Supplementary Note: Trial-by-Trial Changes in a Nanobody Modelled Against an Enterococcus LytTR-Type Domain

The target was an HTH LytTR-type domain-containing protein from Enterococcus; the chain shown may be one domain of a longer protein. LytTR domains are best known as DNA-binding modules of bacterial transcription regulators.

Target sequence: MHINFTWVKEKAINEIDIFANPENEARLLHIEKQLQQEQELLAIDPKNNRSVKLSLNQILSFETLGHLVKVTLLDQKSYILQKRLKELTALESQNFYRINNSQILNLNCIQSFQLGEHARLEVHTQTASIYVVSRHYAKNIKEKLSCSNN

The site lay mostly on target strands. One stretch, Ala128 to Val132, offered exposed backbone and the nonpolar side chains of Ile130 and Val132. Beside it, Ser112 to Glu117 and Arg120 to His124 supplied a mixed surface: nonpolar Phe113, polar Gln114, acidic Glu117 and Glu122, basic Arg120, and His124. Gln76, Asn100, Gln103 and Thr127 lay toward the edges.

The binder was a nanobody, numbered sequentially along the chain shown rather than by an antibody scheme.

Starting design: QVQLQESGGGLVQAGGSLRLSCAASGRTFSDYFMGWFRKAPGKEREFVAAISWSGDYTYYADSVKGRFAFSRDNAKNTVYLQMNSLKPEDTAVYYCVAQNSNAVQLTRADDYSYWGQGTQVTVSS

Everything said here about structure and binding was computed, not measured. In the starting model, binder CDR3 ran along the target's Ala128 to Val132 strand, joined to it backbone to backbone, while CDR1 and CDR2 covered the neighbouring surface. The starting design was the first running best.

Trial 1. Tyr57 to Phe in CDR2 was combined with Gln105 to His and Leu106 to Ile in CDR3. The trio was predicted to impair binding, and the running best was kept. Tyr57 had packed against target His124 and Ile130. Gln105 had hydrogen-bonded to Ser129 and to the backbone of Thr127, and Leu106 had paired with Ala128 through its backbone. The variant's model was too uncertain to show what replaced these contacts. All three changes were conservative, and the contacts do not explain the loss.

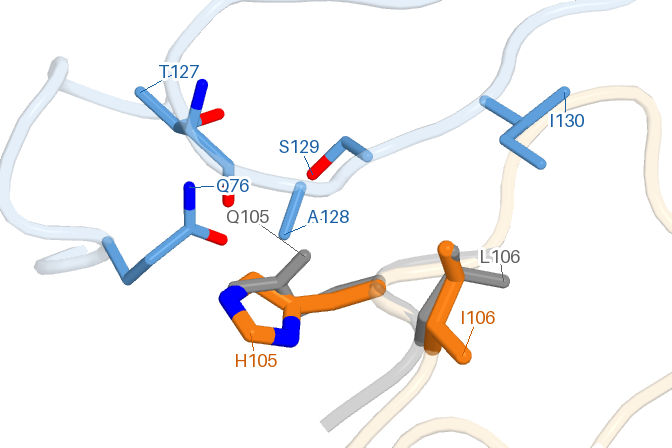
Close-up of Gln105 to His and Leu106 to Ile, with the old side chains gray, the new ones orange and target residues Gln76, Thr127, Ala128, Ser129 and Ile130 blue. Dashes in these pictures mark polar contacts in a single prediction; a bond that most other predictions lack is treated as absent in the text.

Trial 2. Three CDR2 changes were made to the starting design: Ser54 to Arg, Tyr57 to Thr and Tyr59 to Leu. The variant scored below the running best and was dropped. Ser54 had hydrogen-bonded to target Gln114, Tyr57 had packed on His124 and Ile130, and Tyr59 had covered Ala128. No dependable contacts could be read for the new residues. Thr and Leu lack aromatic rings, so lost packing is a plausible cause, though Arg54 may have contributed.

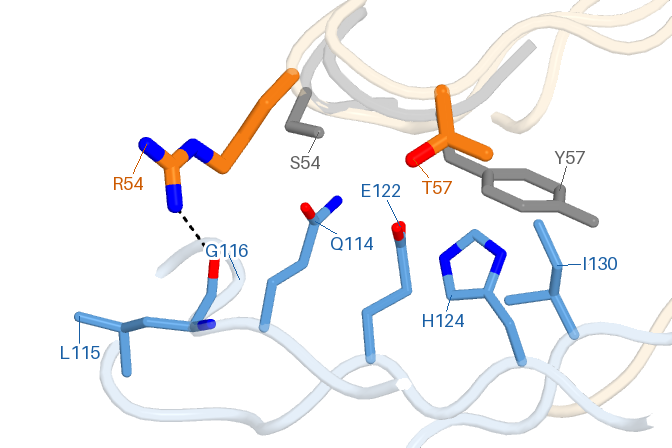
Close-up of Tyr57 to Thr and Ser54 to Arg near target residues Gln114, Gly116, Glu122, His124 and Ile130.

Trial 3. Gln105 to His and Leu106 to Ile were tried on the starting design without any change at Tyr57. This pair was predicted to bind worse, so the starting design remained the running best. Gln105 had also packed on target Gln76, and Leu106 on Ala128 and Ile130; their replacements could not be placed reliably. His is a differently shaped polar residue, so some of Gln105's bonding to Thr127 and Ser129 may have been lost.

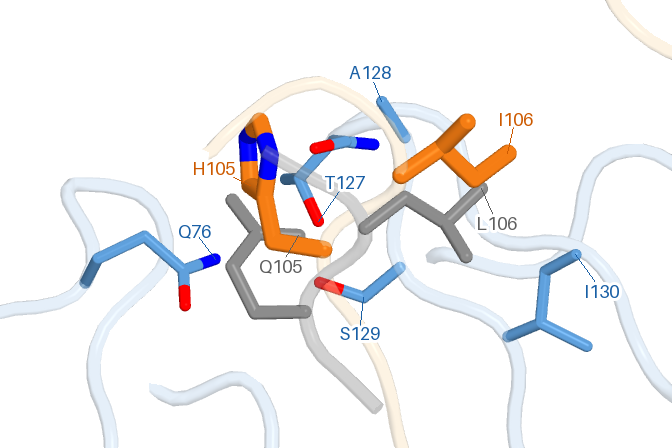
Close-up of Gln105 to His and Leu106 to Ile beside target residues Gln76, Thr127, Ala128, Ser129 and Ile130.

Trial 4. In CDR2, Ser52 to Ala was paired with Asp56 to Pro. The modelled interaction became much weaker, and neither change was carried forward. Ser52 had hydrogen-bonded to target Glu122, while Asp56 had packed on Gln114. The new contacts were not resolved. Ala has no hydroxyl, so losing the Glu122 bond probably mattered; the share owed to Pro56 is unknown.

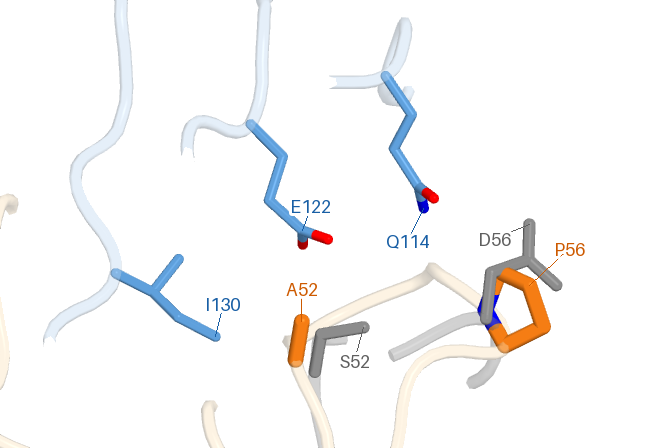
Close-up of Ser52 to Ala and Asp56 to Pro, laid onto the earlier design's pose, with target residues Gln114, Glu122 and Ile130.

Trial 5. Ser52 to Thr and Ser54 to Arg in CDR2 were joined by Ser101 to Gly in CDR3. Together they were predicted to diminish binding greatly, leaving the running best unchanged. Ser52 and Ser54 had bonded to target Glu122 and Gln114, respectively, and Ser101 had made only marginal contact with Val132. The model gave no trustworthy view of the replacements. Thr keeps a hydroxyl, so the long, charged Arg54 may have been the poorer fit, but the trial does not separate them.

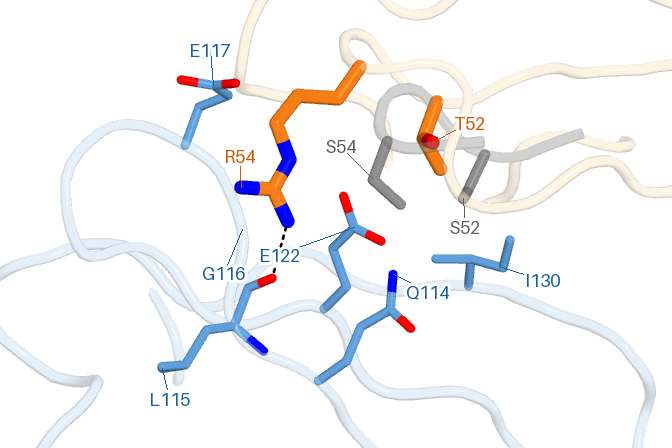
Close-up of Ser54 to Arg and Ser52 to Thr near target residues Gln114, Gly116, Glu117 and Glu122.

Trial 6. Ser52 to Ala was combined with two CDR3 changes, Ser101 to Phe and Leu106 to Pro. The result scored far below the running best and was set aside. The starting residues had supplied Ser52's bond to target Glu122 and Leu106's backbone pairing with Ala128; Ser101 had merely grazed Val132. None of the new contacts was clear. Pro lacks a backbone N–H and suits a paired strand poorly, which may have added to the loss of the Ser52 hydroxyl.

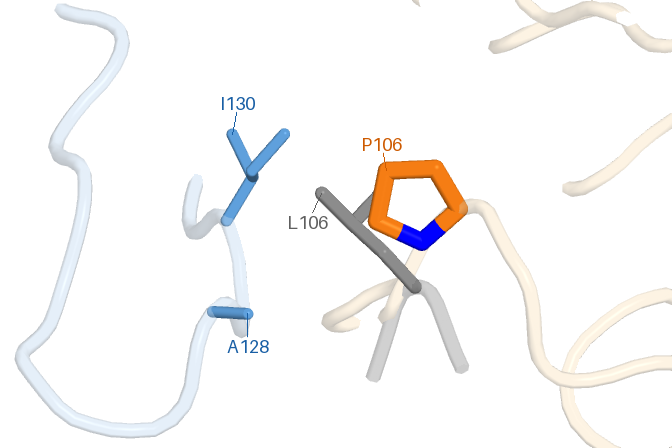
Close-up of Leu106 to Pro beside target residues Ala128 and Ile130.

Trial 7. One change was made in each binding loop: Asp31 to Glu, Trp53 to Tyr and Asn102 to Met. The variant was predicted to bind worse than the starting design, which stayed in place. Asp31 had formed a salt bridge with target Arg120 despite sitting near acidic Glu117. Trp53 had packed across Gly116, Arg120, Glu122 and Val132, and Asn102 had paired with Val132 through its backbone. The altered interface was left undefined. Glu31 preserves the charge, so the smaller ring of Tyr53 is one possible cause.

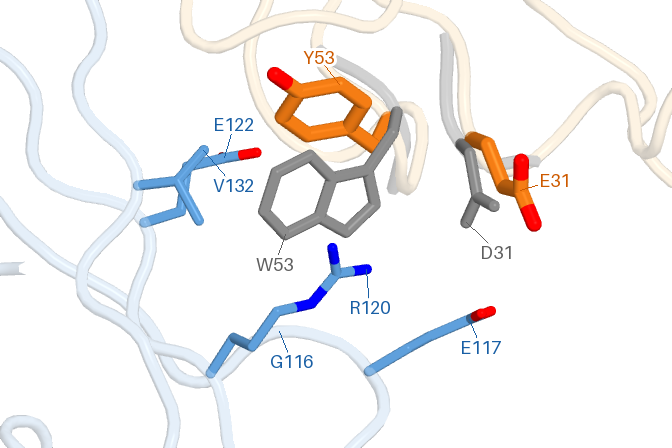
Close-up of Trp53 to Tyr and Asp31 to Glu, laid onto the earlier design's pose, with target residues Gly116, Glu117, Arg120, Glu122 and Val132.

Trial 8. Asp31 to Trp was introduced with Asn102 to Val and Val104 to Leu. The prediction was for much poorer binding, and the running best stood. Asp31's salt bridge with target Arg120 could not persist once its charge was gone, which may have contributed. Asn102 and Val104 had held target Val132 and Ile130 through backbone bonds. Whether those survived could not be judged from the model.

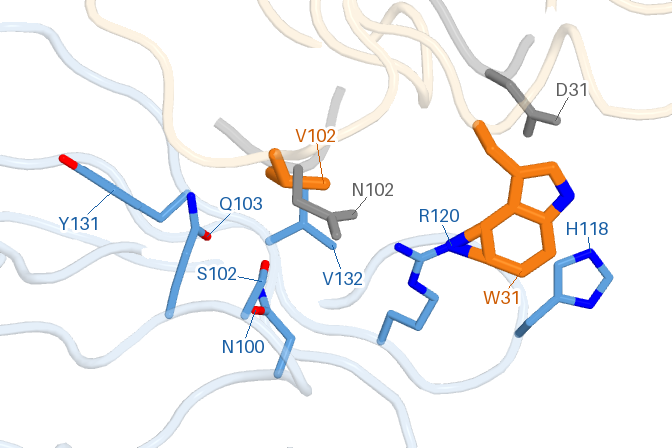
Close-up of Asn102 to Val and Asp31 to Trp near target residues Asn100, Gln103, Arg120, Tyr131 and Val132.

Trial 9. The changes were Ser30 to Asn in CDR1, Tyr59 to Trp in CDR2 and Gln105 to Glu in CDR3. They were predicted to impair binding severely, and none was kept. Ser30 had only brushed target Glu117, whereas Tyr59 had packed on Ala128 and Gln105 had bonded to Thr127 and Ser129. The replacement contacts remained unclear. Glu105 put a negative charge where a neutral amide had bonded, a possible source of the loss.

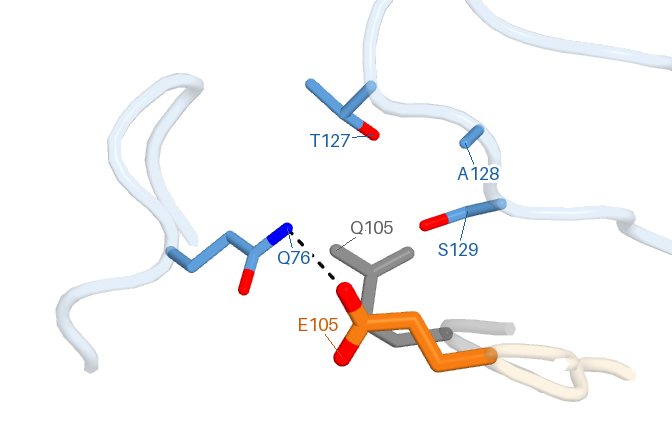
Close-up of Gln105 to Glu beside target residues Gln76, Thr127, Ala128 and Ser129.

Trial 10. Two CDR2 positions were altered, Ser54 to His and Tyr59 to Gly. The modelled interaction grew far weaker, so the starting design was retained. Ser54 had bonded to target Gln114 and Tyr59 had packed on Ala128; nothing firm could be said about His54. Gly has no side chain to replace Tyr59's packing, which probably hurt.

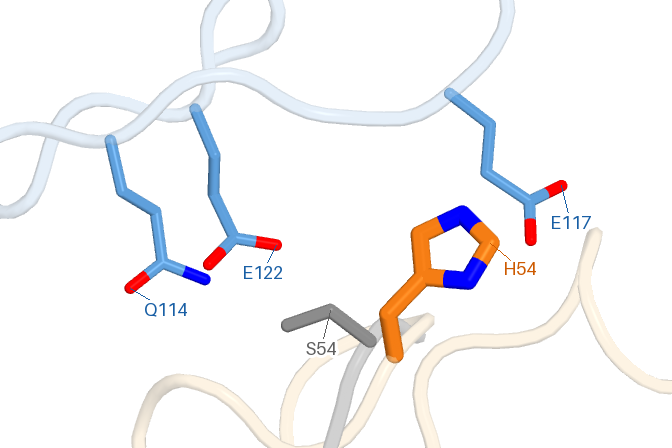
Close-up of Ser54 to His, laid onto the earlier design's pose, with target residues Gln114, Glu117 and Glu122.

Trial 11. Tyr57 to Leu in CDR2 was tested with Ser101 to Phe in CDR3. The pair scored far below the running best and was not adopted. Tyr57 had packed on target His124 and Ile130, while Ser101 had touched Val132 only lightly. The model did not settle the new arrangement. Leu is nonpolar but has no ring, so reduced aromatic packing may be part of the answer; bulky Phe101 may be another.

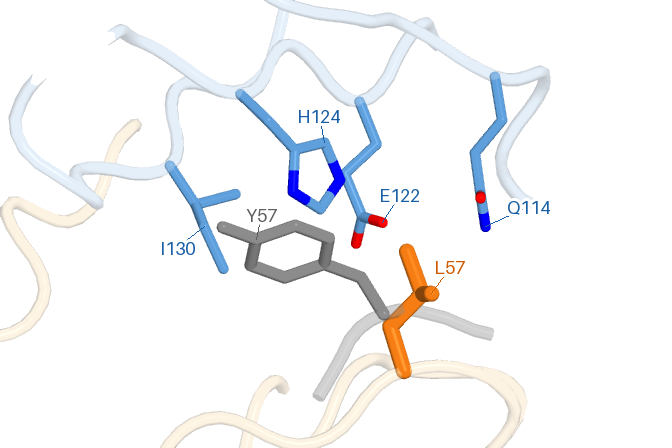
Close-up of Tyr57 to Leu near target residues Gln114, Glu122, His124 and Ile130.

Trial 12. Trp53 to Phe and Tyr57 to Arg in CDR2 accompanied Thr107 to Ser in CDR3. This combination was predicted to diminish binding greatly, and the running best was unchanged. Trp53 and Tyr57 had provided broad packing, the latter on target His124 and Ile130; Thr107 had made slight contact with Ala128. The new contacts were indeterminate. Arg57 placed a charge where a ring had met nonpolar Ile130, a likely mismatch.

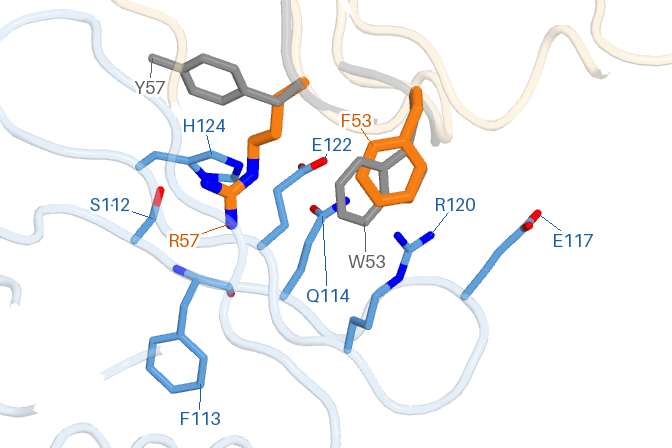
Close-up of Trp53 to Phe and Tyr57 to Arg, laid onto the earlier design's pose, with target residues Phe113, Gln114, Arg120, Glu122 and His124.

Trial 13. Asp56 to Val in CDR2 was added to the starting design along with Gln105 to His and Leu106 to Ile. The trio was predicted to improve binding by a large margin and became the running best, so all three changes were carried forward. Val56 kept the packing on target Gln114 and added Glu122. His105 kept a bond to the backbone of Thr127 but lost those to Ser129, and Ile106 preserved its pairing with Ala128. Trp53 shifted onto Ile130 and Tyr131. Since the CDR3 pair alone had done worse in trial 3, Val56 made the difference in this setting, plausibly by removing a negative charge near Glu122.

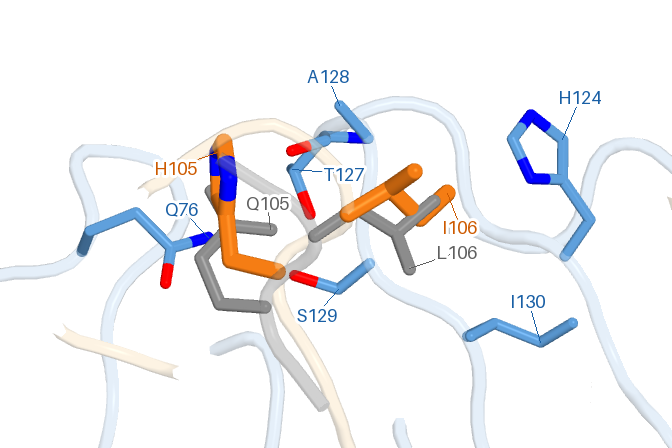
Close-up of Gln105 to His and Leu106 to Ile beside target residues Gln76, Thr127, Ala128, Ser129 and Ile130.

Trial 14. On this new running best, Tyr59 to Trp was combined with Val104 to Phe. The variant was predicted to bind much worse and was discarded. Tyr59 now hydrogen-bonded to target His124 and packed on it and Ile130, and Val104 paired with Ile130 through its backbone. Neither replacement had a reliable position. Both new side chains are larger, and crowding is a reasonable guess.

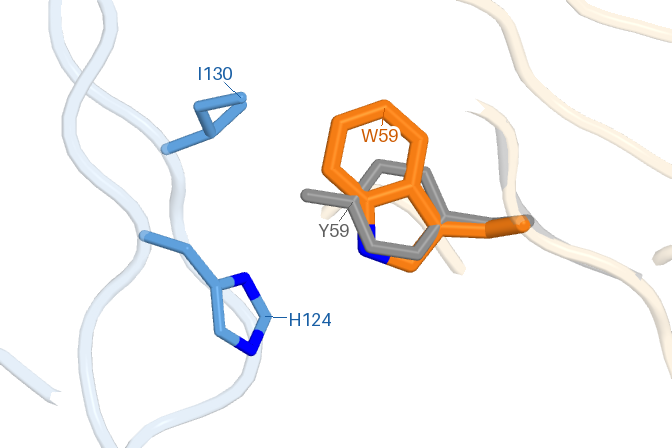
Close-up of Tyr59 to Trp, laid onto the earlier design's pose, with target residues His124 and Ile130.

Trial 15. Phe33 to Met in CDR1, Ser54 to Thr in CDR2 and Asn102 to Glu in CDR3 were applied to the trial 13 design. Binding was predicted to be greatly impaired, and that design was kept. Phe33 had packed on target Ile130. Ser54 had bonded to Glu122 and the backbone of Glu117, and Asn102 had both paired with and packed on Val132. The variant's contacts could not be established. Glu102 brought a charge beside nonpolar Val132, which may have been unfavourable.

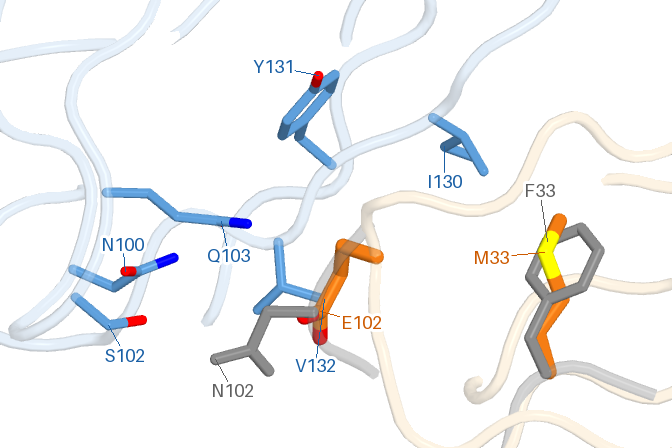
Close-up of Asn102 to Glu and Phe33 to Met, laid onto the earlier design's pose, with target residues Asn100, Gln103, Ile130, Tyr131 and Val132.

Trial 16. Tyr57 to Phe in CDR2 and Ala103 to Ser in CDR3 were applied to the trial 13 design. The pair was predicted to boost binding, and both changes were carried forward. Phe57 gave up Tyr57's hydrogen bonds to target Ser112 and the backbone of Phe113, yet kept its packing on Phe113, Gln114, Glu122, His124 and Ile130. Ser103 stayed against Tyr131 and gained a hydrogen bond to Gln103. That new bond may have offset the lost ones, but the two changes were not tested apart.

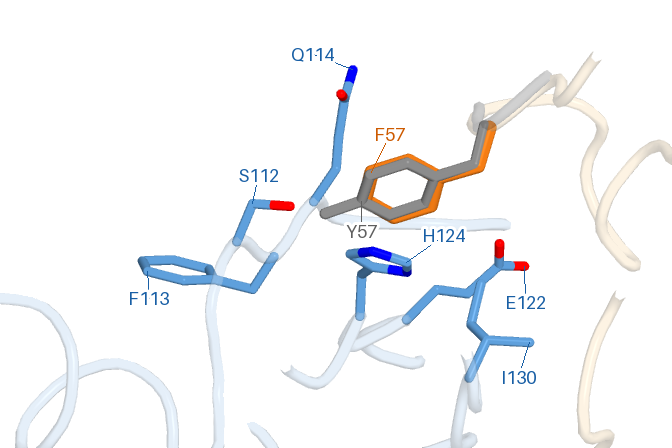
Close-up of Tyr57 to Phe near target residues Ser112, Phe113, Gln114, Glu122, His124 and Ile130.

The trial 16 design was the overall best, predicted to bind far better than the starting design. It carried Asp56 to Val, Tyr57 to Phe, Ala103 to Ser, Gln105 to His and Leu106 to Ile.

Final design: QVQLQESGGGLVQAGGSLRLSCAASGRTFSDYFMGWFRKAPGKEREFVAAISWSGVFTYYADSVKGRFAFSRDNAKNTVYLQMNSLKPEDTAVYYCVAQNSNSVHITRADDYSYWGQGTQVTVSS

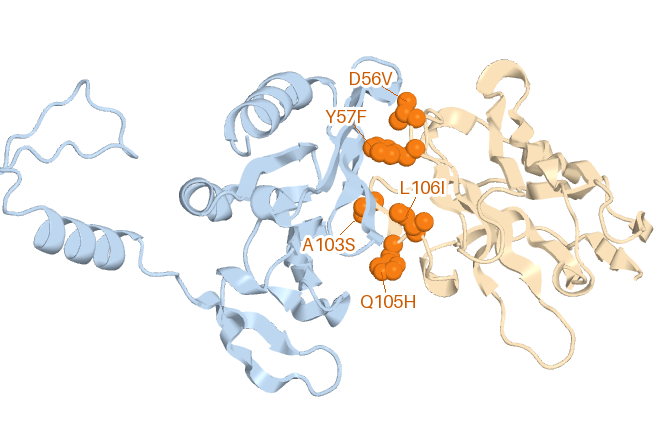
The whole final complex, with the target pale blue, the binder pale orange and the side chains that differ from the start shown as orange spheres.

What this target wants from a binder, according to the predictions, is a CDR3 strand that pairs with target Ala128 to Val132 and a CDR2 that packs beside it. Binder residues 102, 104 and 106 carried the pairing. The predictions favored Asn102, Val104 and a branched nonpolar residue at 106, and gave no support to Pro106. Position 105 wanted a neutral polar residue or His; Glu105 appeared only in a losing combination.

In CDR2, the predictions favored an aromatic ring at 57, with Phe or Tyr workable and Thr, Leu or Arg found only in losing sets. They also favored keeping Trp53 and Tyr59. Small Ser52 and Ser54 suited the polar, acidic patch around Glu117 and Glu122, and every replacement tried there did worse, though always alongside other changes. Position 56 gave the clearest lesson: nonpolar Val was preferred to Asp near Glu122, at least with His105 and Ile106 present. Ser103 looked useful for reaching Gln103, but its own contribution remains unproven.